Mutating a nanobody against UPF0235 protein A3G31_00635

Target, the bacterial UPF0235 protein A3G31_00635: MQKTLLKIKVTPRSSKNEVKELSDGVLRIRLTSPPTEGKANEHLVKFLAEIFNIKKSDIRIVSGFKSREKLVEISAKSIQIPTIKKV

Starting nanobody (both chains are numbered sequentially, with no antibody scheme): QVQLVESGGGSVQAGGSLRLSCAASGNTSSIFLMGWFRQAPGKEREGVAALIKSIGRTYYADSVKGRFTVSLDNAKNTVYLQMNSLKPEDTALYYCAALPAESWYAVRVFGEYDYWGQGTQVTVSA

Here is the predicted structure of the unmutated complex.
């Protein structure tokens, strides 16, 4: 089973939940939730599960629990995330 | 620039143990992932074990789980691969590899790394 690490920037208090990608491949996630405690993290995992069509158990925040910049691990056979190098 | 030097390879009988070392030098503070890969004759290079330097989270190929352990000595900038219960199938050239934090936004744990050592040979006889 392939494990992929993603760097994600979260913007809370947005008008809607959405994925926004910068031209350099940065994965930016906008969430409607407030930035308080674990609610944003729980919402992020739920949203990523919906987008990737995988189980929440296949998604783990491994760093940045209290930060808007997070490291997320995806462990699912049904999804192949390409390597995105910083330009 | 990061330089990696492996050591500890050798010959051992099946069931034996070896400990590989990989000393990192240069801009070691930039390193995010340290990994061990191996390549047997006639086969493609494969990931064996990896470690996220900052948090100590480890990853293993299914073929080595429970037998191999990757660890880090931050003070020495040295990553180790403890290999127990060795099998002839573990015979390969073992490489240490490193991936800096600033070079990526998405990466496979056993994917593309930026810096590579020269390799150290491990030979396991029946």
């Amino acid at each position: 089973m392939q494990k992929t690490l993603l760097k994600i920037k979260v913007t809370p208090r947005s008008s809607k939940n959405e994925v926004k990608e910068l031209s350099d491949g940065v994965l930016r996630i906008r969430l409607t939730s407030p930035p308080t405690e674990g609610k944003a993290n729980e919402h992020l995992v739920k949203f990523l599960a919906e987008i990737f069509n995988i189980k929440k158990s296949d998604i783990r925040i491994v760093s940045g629990f209290k930060s808007r910049e997070k490291l997320v691990e995806i462990s699912a056979k049904s999804i192949q995330i390409p390597t995105i190098k910083k330009v | 620039q990061v330089q990696l030097v492996e050591s500890g390879g050798g010959s051992v009988q099946a069931g034996g143990s070896l400990r590989l070392s990989c000393a990192a030098s240069g801009n070691t503070s930039s390193i995010f992932l340290m990994g061990w890969f191996r390549q047997a004759p006639g086969k493609e290079r494969e990931g064996v074990a990896a470690l996220i330097k900052s948090i100590g989270r480890t990853y293993y190929a299914d073929s080595v789980k429970g037998r191999f352990t990757v660890s880090l000595d931050n003070a020495k900038n040295t990553v180790y691969l403890q290999m127990n219960s060795l099998k002839p199938e573990d015979t390969a050239l073992y490489y240490c590899a490193a991936l800096p934090a600033e070079s990526w936004y998405a990466v496979r744990v056993f994917g593309e790394y930026d810096y590579w050592g020269q390799g150290t040979q491990v030979t396991v006889s029946a």

All structures here are computed, and every effect on binding is judged from those models rather than measured.

Mutant 1. What does Ser103Trp + Arg108Met do to the starting nanobody? In CDR3, Ser103 only grazes target Lys85 and Lys86, while Arg108 rests against target Gln2 and hydrogen-bonds to the backbone of Ile81. Prediction: the mutant scores far below the start, and the model cannot place it reliably. Methionine cannot replace arginine as a hydrogen-bond donor, and tryptophan adds much bulk, so either could be responsible.

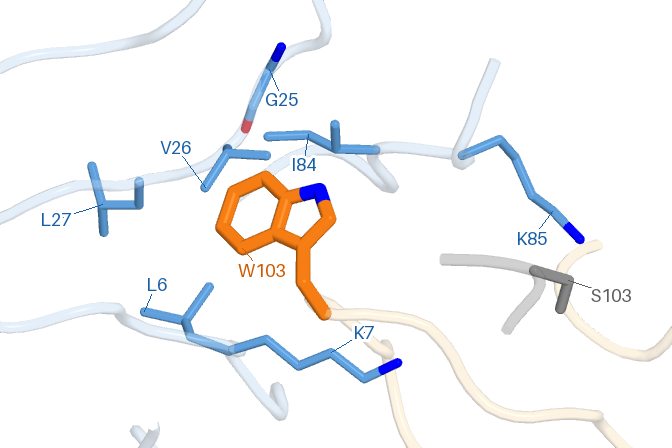
Ser103Trp overlaid on the earlier pose near target Lys7, Ile84 and Lys85, with the old side chain gray, the new one orange and target residues blue. Each close-up shows one of several predicted models, with close polar atoms joined by dashes; some don't hold up in repeat predictions, and the text doesn't count them.

Mutant 2. How does Arg57Lys + Val109Asn fare? Arg57 in CDR2 forms a salt bridge with target Glu73, touches Val62 and lies near the like-charged Arg60. Val109 in CDR3 pairs its backbone with target Lys3 and lies against Lys3 and Leu5. Prediction: a much weaker binder is expected, with no dependable binding position. Lysine keeps the charge, so the likelier problem is polar asparagine beside the greasy target Leu5.

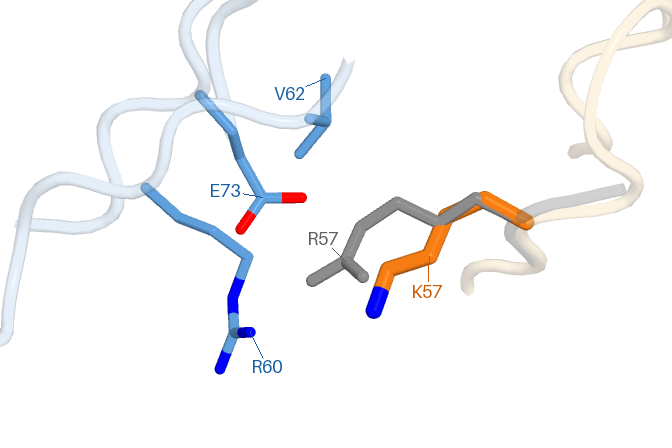
Arg57Lys overlaid on the earlier pose, with target Arg60, Val62 and Glu73.

Mutant 3. What follows from Ile52Phe + Ser103Met? Ile52 in CDR2 sits against the target strand residues Leu5 and Leu71, while Ser103 makes only glancing contact. Prediction: the pair scores far below the current lead, still the starting design, and its placement is uncertain. A rigid ring may not fit where isoleucine meets the leucines, though the methionine cannot be cleared.

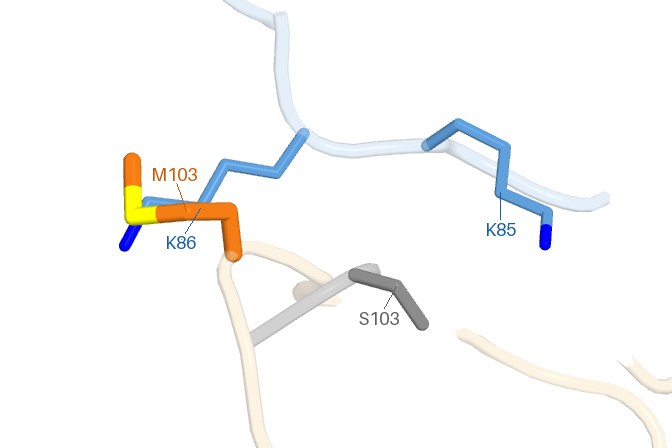
Ser103Met overlaid on the earlier pose, beside target Lys85 and Lys86.

Mutant 4. What about the two aromatic rings of Ser103Tyr + Val109Phe? They replace the serine near target Lys85 and Lys86 and the valine against Lys3 and Leu5. Prediction: this is expected to be a far weaker binder, and no trustworthy complex emerges. Phenylalanine is hydrophobic like valine, but may be too large so close to the paired backbones. The tyrosine could also contribute.

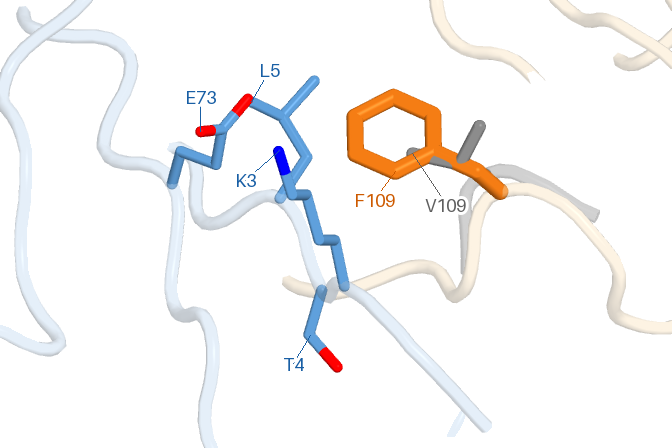
Val109Phe with target Lys3, Thr4, Leu5 and Glu73.

Mutant 5. How does Ile55Leu + Ser103Thr compare? Ile55 in CDR2 touches target Val62, and Ser103 skims the target's C-terminal lysines. Prediction: it scores about level with the current lead and is not kept. Leu55 contacts target Val62 and Ser63, Thr103 stays as peripheral as serine, and binder Tyr105 picks up target Ile81. Both mutations largely preserve size and polarity, which probably explains the tie.

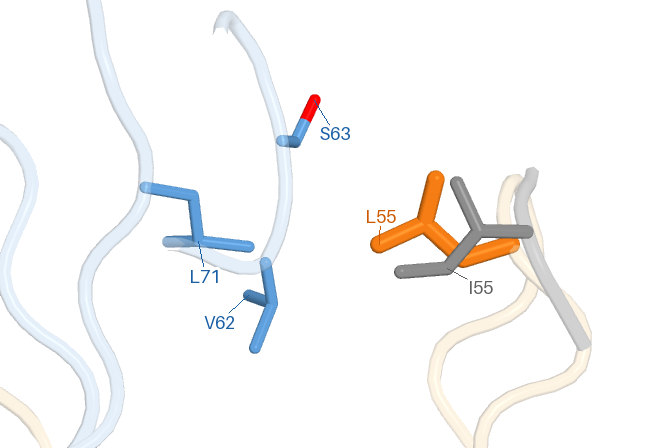
Ile55Leu with target Val62, Ser63 and Leu71.

Mutant 6. What is the effect of Tyr105Leu + Val109Asp? Tyr105 in CDR3 pairs its backbone with target Lys7 and leans on Val26 and Ile84, while Val109 covers target Lys3 and Leu5. Prediction: the mutant falls far below the current lead, without a credible docked position. Losing the ring may leave hydrophobic surface uncovered, and putting a charge against target Leu5 is probably costly.

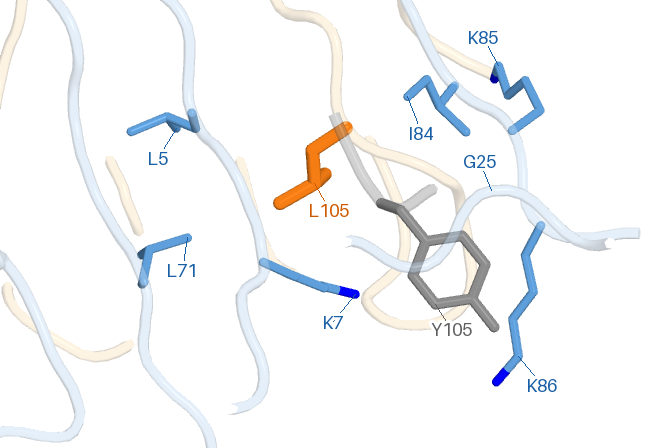
Tyr105Leu overlaid on the earlier pose, near target Lys7, Gly25 and Ile84.

Mutant 7. Does Ser103Leu + Trp104Phe make a difference? Ser103 hardly meets the target, while its CDR3 neighbor Trp104 lies against target Lys7 and hydrogen-bonds to it through its own backbone. Prediction: the two designs score about the same, so the lead stands. Leu103 reaches target Lys86, and Phe104 keeps the hydrogen bond but loses the packing. That bond needs no particular side chain, which may be why a smaller ring is tolerated.

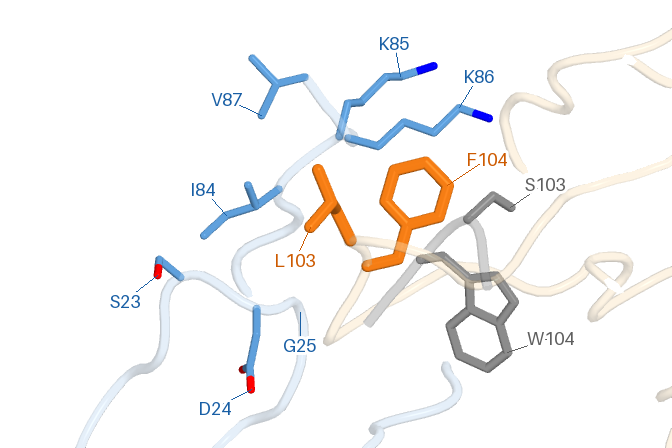
Trp104Phe + Ser103Leu with target Asp24, Gly25, Lys85 and Lys86.

Mutant 8. Where does Arg57Ser + Val109Ile land? Arg57 provides the salt bridge to target Glu73 and contact with Val62, and Val109 meets target Lys3 and Leu5. Prediction: it scores below the current lead. Ile109 retains all of valine's contacts and binder Tyr105 gains target Ile81, but Ser57 has no lasting contact with the target. The short serine is the likelier cause, although isoleucine's extra bulk may count too.

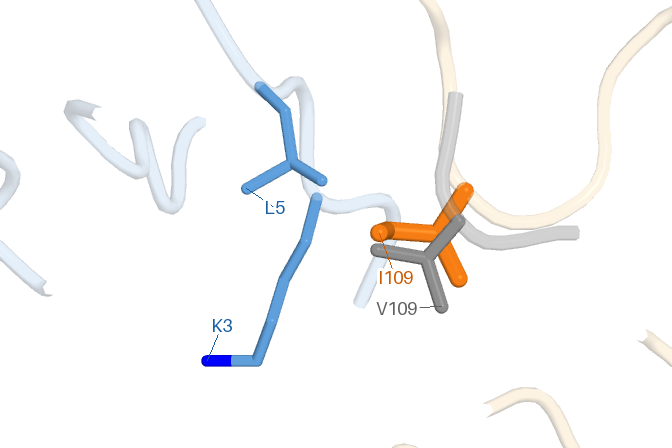
Val109Ile with target Lys3 and Leu5.

Mutant 9. What comes of Trp104Phe + Ala106Val? Trp104 contacts target Lys7, and Ala106 in CDR3 just brushes target Leu5, Leu6 and the stretch from Ile81 to Ile84. Prediction: binding is expected to be essentially unchanged, and neither mutation is kept. Phe104 holds both its packing and its bond to Lys7. Val106 settles against target Leu6, Ile81 and Ile84, and binder Phe110 and Gly111 engage target Gln2. There seems to be room at 106, but the contacts do not explain why filling it brings no gain.

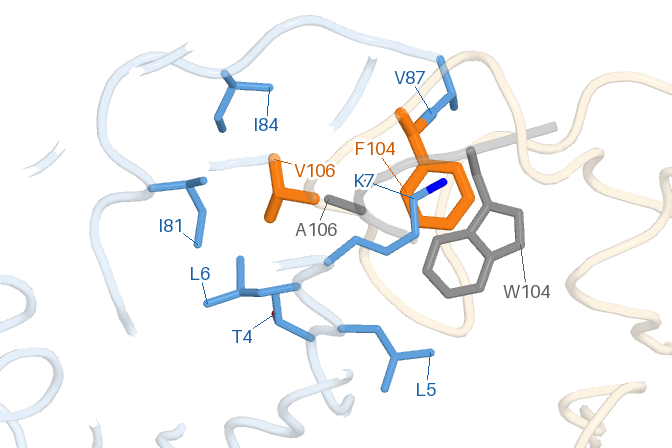
Trp104Phe + Ala106Val with target Leu6, Lys7, Ile81 and Ile84.

Mutant 10. How does Arg57Lys + Glu112Met perform? Arg57 bridges to target Glu73 and touches Val62, while Glu112 in CDR3 has only passing contact with target Lys85. Prediction: it ties with the current lead, which stays. Lys57 loses the salt bridge but remains against Val62 and near Arg60, and Met112 makes no consistent contact. The bridge thus looks dispensable when a long side chain remains, and the drop in mutant 2 points more firmly to Val109Asn.

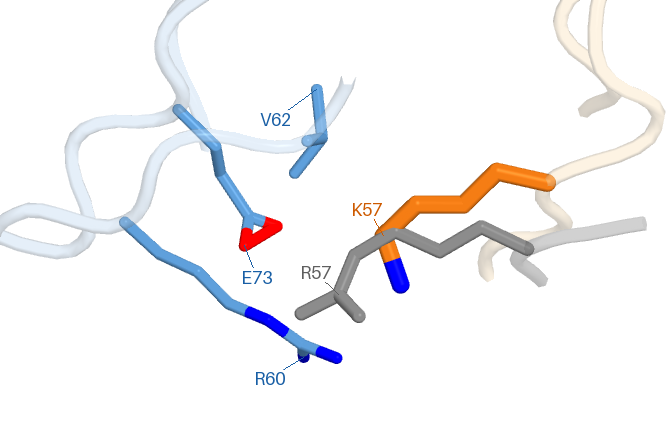
Arg57Lys with target Arg60, Val62 and Glu73.

Mutant 11. What happens with Tyr59Ile + Val107Glu? Tyr59 in CDR2 lies against target Lys3 and Glu73 and hydrogen-bonds to the latter. Val107 in CDR3 pairs its backbone with target Leu5. Prediction: expect a far weaker binder, for which the model finds no convincing arrangement. Isoleucine lacks tyrosine's reach and hydroxyl, while glutamate favors a strand less than valine and brings charge toward a hydrophobic residue. Either could disrupt the interface.

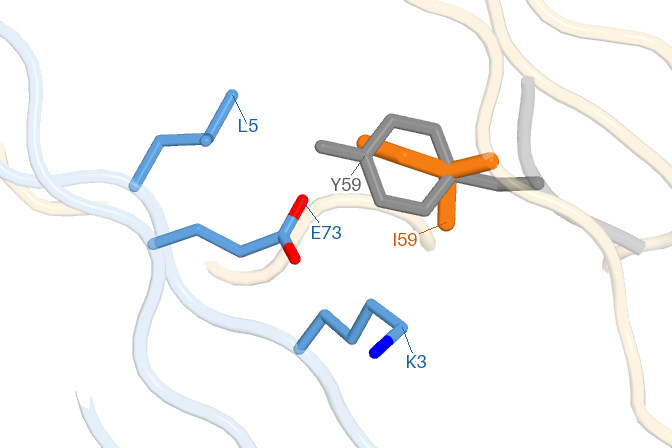
Tyr59Ile with target Lys3, Leu5 and Glu73.

Mutant 12. How does Glu102Gln + Ala106Val score? Glu102 in CDR3 grazes target Lys7 and Lys86, and Ala106 sits loosely by target Leu6 and Ile81. Prediction: it comes out about even, and the lead is unchanged. Gln102 only skims target Lys7, Asp24 and Gly25, while Val106 contacts Leu6. Binder Phe110 and Gly111 gain target Gln2, but Ala101 and Trp104 lose their backbone bonds to target Lys7, so gains and losses may cancel.

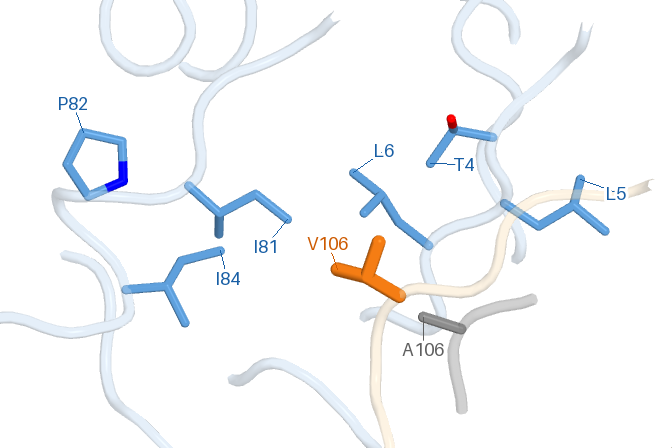
Ala106Val with target Leu6, Ile81 and Ile84.

Mutant 13. What does Ser103Asp + Tyr105Trp do? Ser103 is at the fringe near target Lys85 and Lys86, while Tyr105 touches target Val26 and Ile84 and pairs with the Lys7 backbone. Prediction: the mutant scores above the current lead and replaces it, carrying both mutations forward. Trp105 keeps the pairing and spreads across target Leu6, Leu22, Gly25, Val26, Leu27, Ile81, Pro82 and Ile84. Asp103 has no persistent contact, so the larger ring filling this hydrophobic patch is the probable source of the gain.

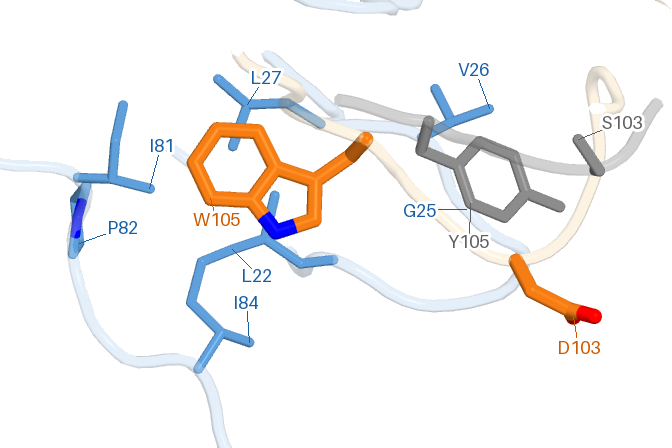
Tyr105Trp + Ser103Asp with target Leu22, Val26, Leu27, Ile81 and Ile84.

Mutant 14. How does the new lead respond to Trp104Leu + Val109His? Trp104 lies along target Lys7 and bonds to it, and Val109 rests on target Lys3 and Leu5. Prediction: the mutant scores far below the current lead and cannot be positioned with confidence. Histidine is the stronger suspect, since asparagine, phenylalanine and aspartate at 109 all accompanied similar collapses. Only isoleucine, branched like valine, has preserved the pose.

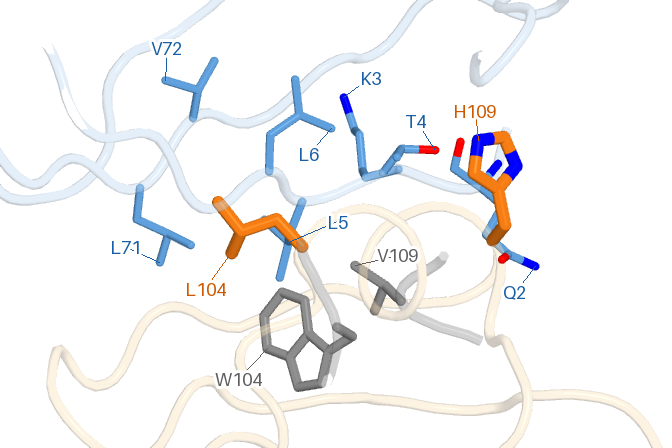
Trp104Leu + Val109His overlaid on the earlier pose, with target Lys3, Leu5 and Leu71.

Mutant 15. What results from Ala106Ile + Val107Thr? Ala106 lightly touches target Leu5, Leu6 and Ile81, and Val107 pairs with the Leu5 backbone. Prediction: a stronger binder is expected, and both mutations join the lead. Ile106 fits against target Thr4 and Leu6, and Thr107 preserves the pairing. Binder Trp105 trades packing against target Gly25 for the helix residue Phe52. Both new side chains are beta-branched and suit a strand, and isoleucine probably fills space that alanine left. Valine at 106 gave no gain in the earlier background, so the extra length, Trp105 or Thr107 may matter.

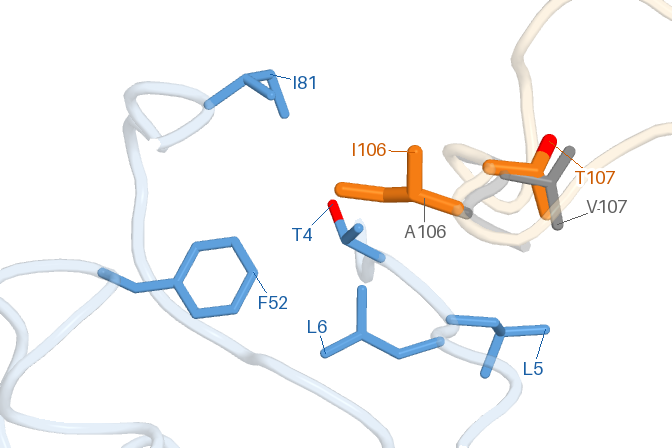
Ala106Ile + Val107Thr with target Thr4, Leu5, Leu6, Phe52 and Ile81.

Mutant 16. What is the result of Glu102Arg + Trp104Ile? Glu102 just reaches target Lys7, while Trp104 both lies against it and hydrogen-bonds to it. Prediction: this pair scores above the current lead and takes its place. Arg102 gains a backbone bond to Lys7 as binder Ala101 loses one, and Ile104 keeps its bond without the packing. Binder Asp103 now touches target Asp24, and Trp105 exchanges target Leu22 for Glu21. The loop may be better seated, and a positive charge could suit the target's acidic residues nearby, but neither mutation can be credited alone.

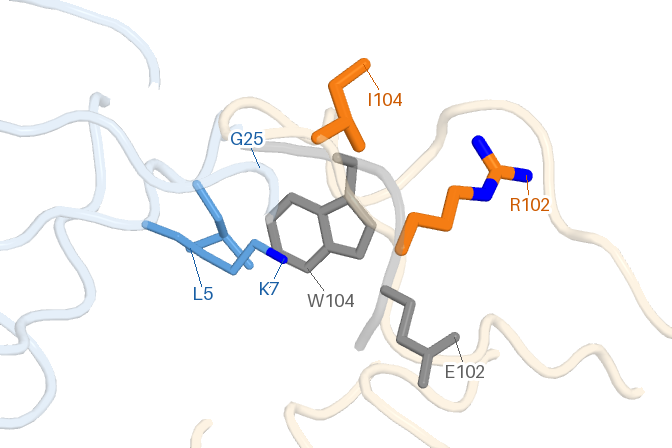
Trp104Ile + Glu102Arg with target Leu5, Lys7 and Gly25.

Mutant 17. What if Arg102Glu + Trp105Tyr restores two original residues? Arg102 bonds to target Lys7 through its backbone. Trp105 pairs with the backbones of target Lys7 and Gly25 and contacts Leu6, Glu21, Val26, Leu27, Phe52, Ile81 and Ile84. Prediction: the reversion scores far below the current lead. Glu102 loses its bond, and Tyr105 gives up the Gly25 pairing along with Glu21, Phe52, Ile81 and Ile84, though binder Gly111 gains a bond to target Gln2. The smaller ring's reduced coverage probably matters most, in line with mutant 13.

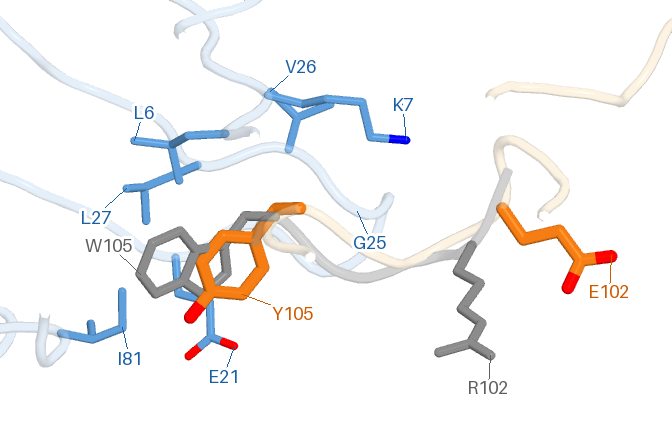
Trp105Tyr + Arg102Glu with target Leu6, Lys7, Val26, Leu27 and Ile81.

Mutant 18. How does Tyr59Gln + Ile106Leu turn out? Tyr59 lies against target Lys3 and Glu73 and hydrogen-bonds to Glu73, while Ile106 contacts target Thr4, Leu6 and Ile81. Prediction: it is expected to be a much weaker binder, so the lead stays. Leu106 keeps the same partners, and Gln59 loses only the packing against Glu73. Binder Arg57 comes near the like-charged target Lys3, Trp105 shifts from target Glu21 to Leu22, and Val109 gains a bond to target Gln2. Losing the ring or the beta-branching may matter, but the contacts do not fully explain so large a drop.

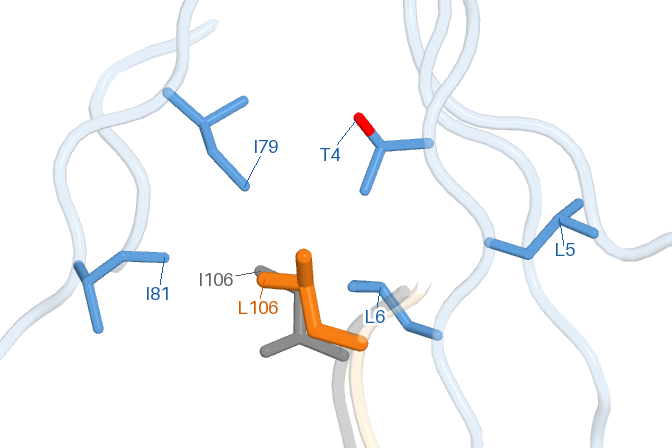
Ile106Leu with target Thr4, Leu6, Ile79 and Ile81.

The best design overall is mutant 16, carrying Glu102Arg + Ser103Asp + Trp104Ile + Tyr105Trp + Ala106Ile + Val107Thr. It scores far above the start, and its interface is predicted with confidence.

Final nanobody: QVQLVESGGGSVQAGGSLRLSCAASGNTSSIFLMGWFRQAPGKEREGVAALIKSIGRTYYADSVKGRFTVSLDNAKNTVYLQMNSLKPEDTALYYCAALPARDIWITRVFGEYDYWGQGTQVTVSA

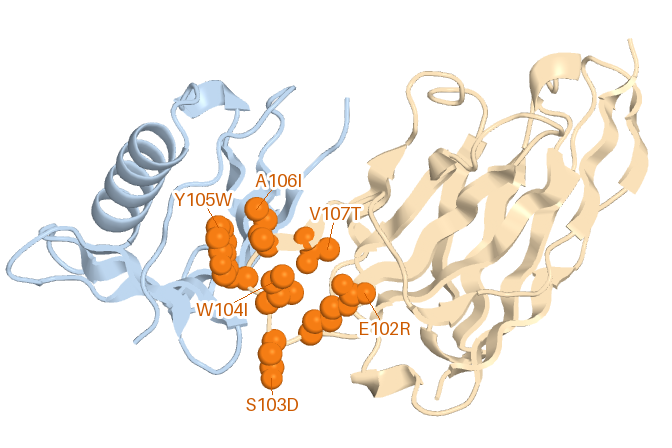
The whole final complex, with the target pale blue, the binder pale orange and the side chains that differ from the start as orange spheres.

For this target, the predictions favor a CDR3 that pairs its backbone with target Lys3, Leu5 and Lys7 through binder positions 109, 107 and 105. They favor tryptophan at 105 to cover the hydrophobic patch around target Leu6, Val26, Leu27, Phe52 and Ile81, with beta-branched residues following it: isoleucine at 106, threonine or valine at 107, and valine at 109. Positions 102 to 104 accept more variety, and the best design has arginine, aspartate and isoleucine there.

Outside CDR3, the favored binder keeps Phe32 and Ile52 against target Leu5 and Leu71, isoleucine or leucine at 55 against Val62, a long basic residue at 57, and Tyr59 against Lys3 and Glu73. The models argue most consistently against polar, charged or aromatic residues at 109. They also caution against shrinking 57 or 105, enlarging 52, replacing Tyr59 or Arg108, and putting glutamate at 107 or leucine at 106, though each of these was tested only alongside another mutation.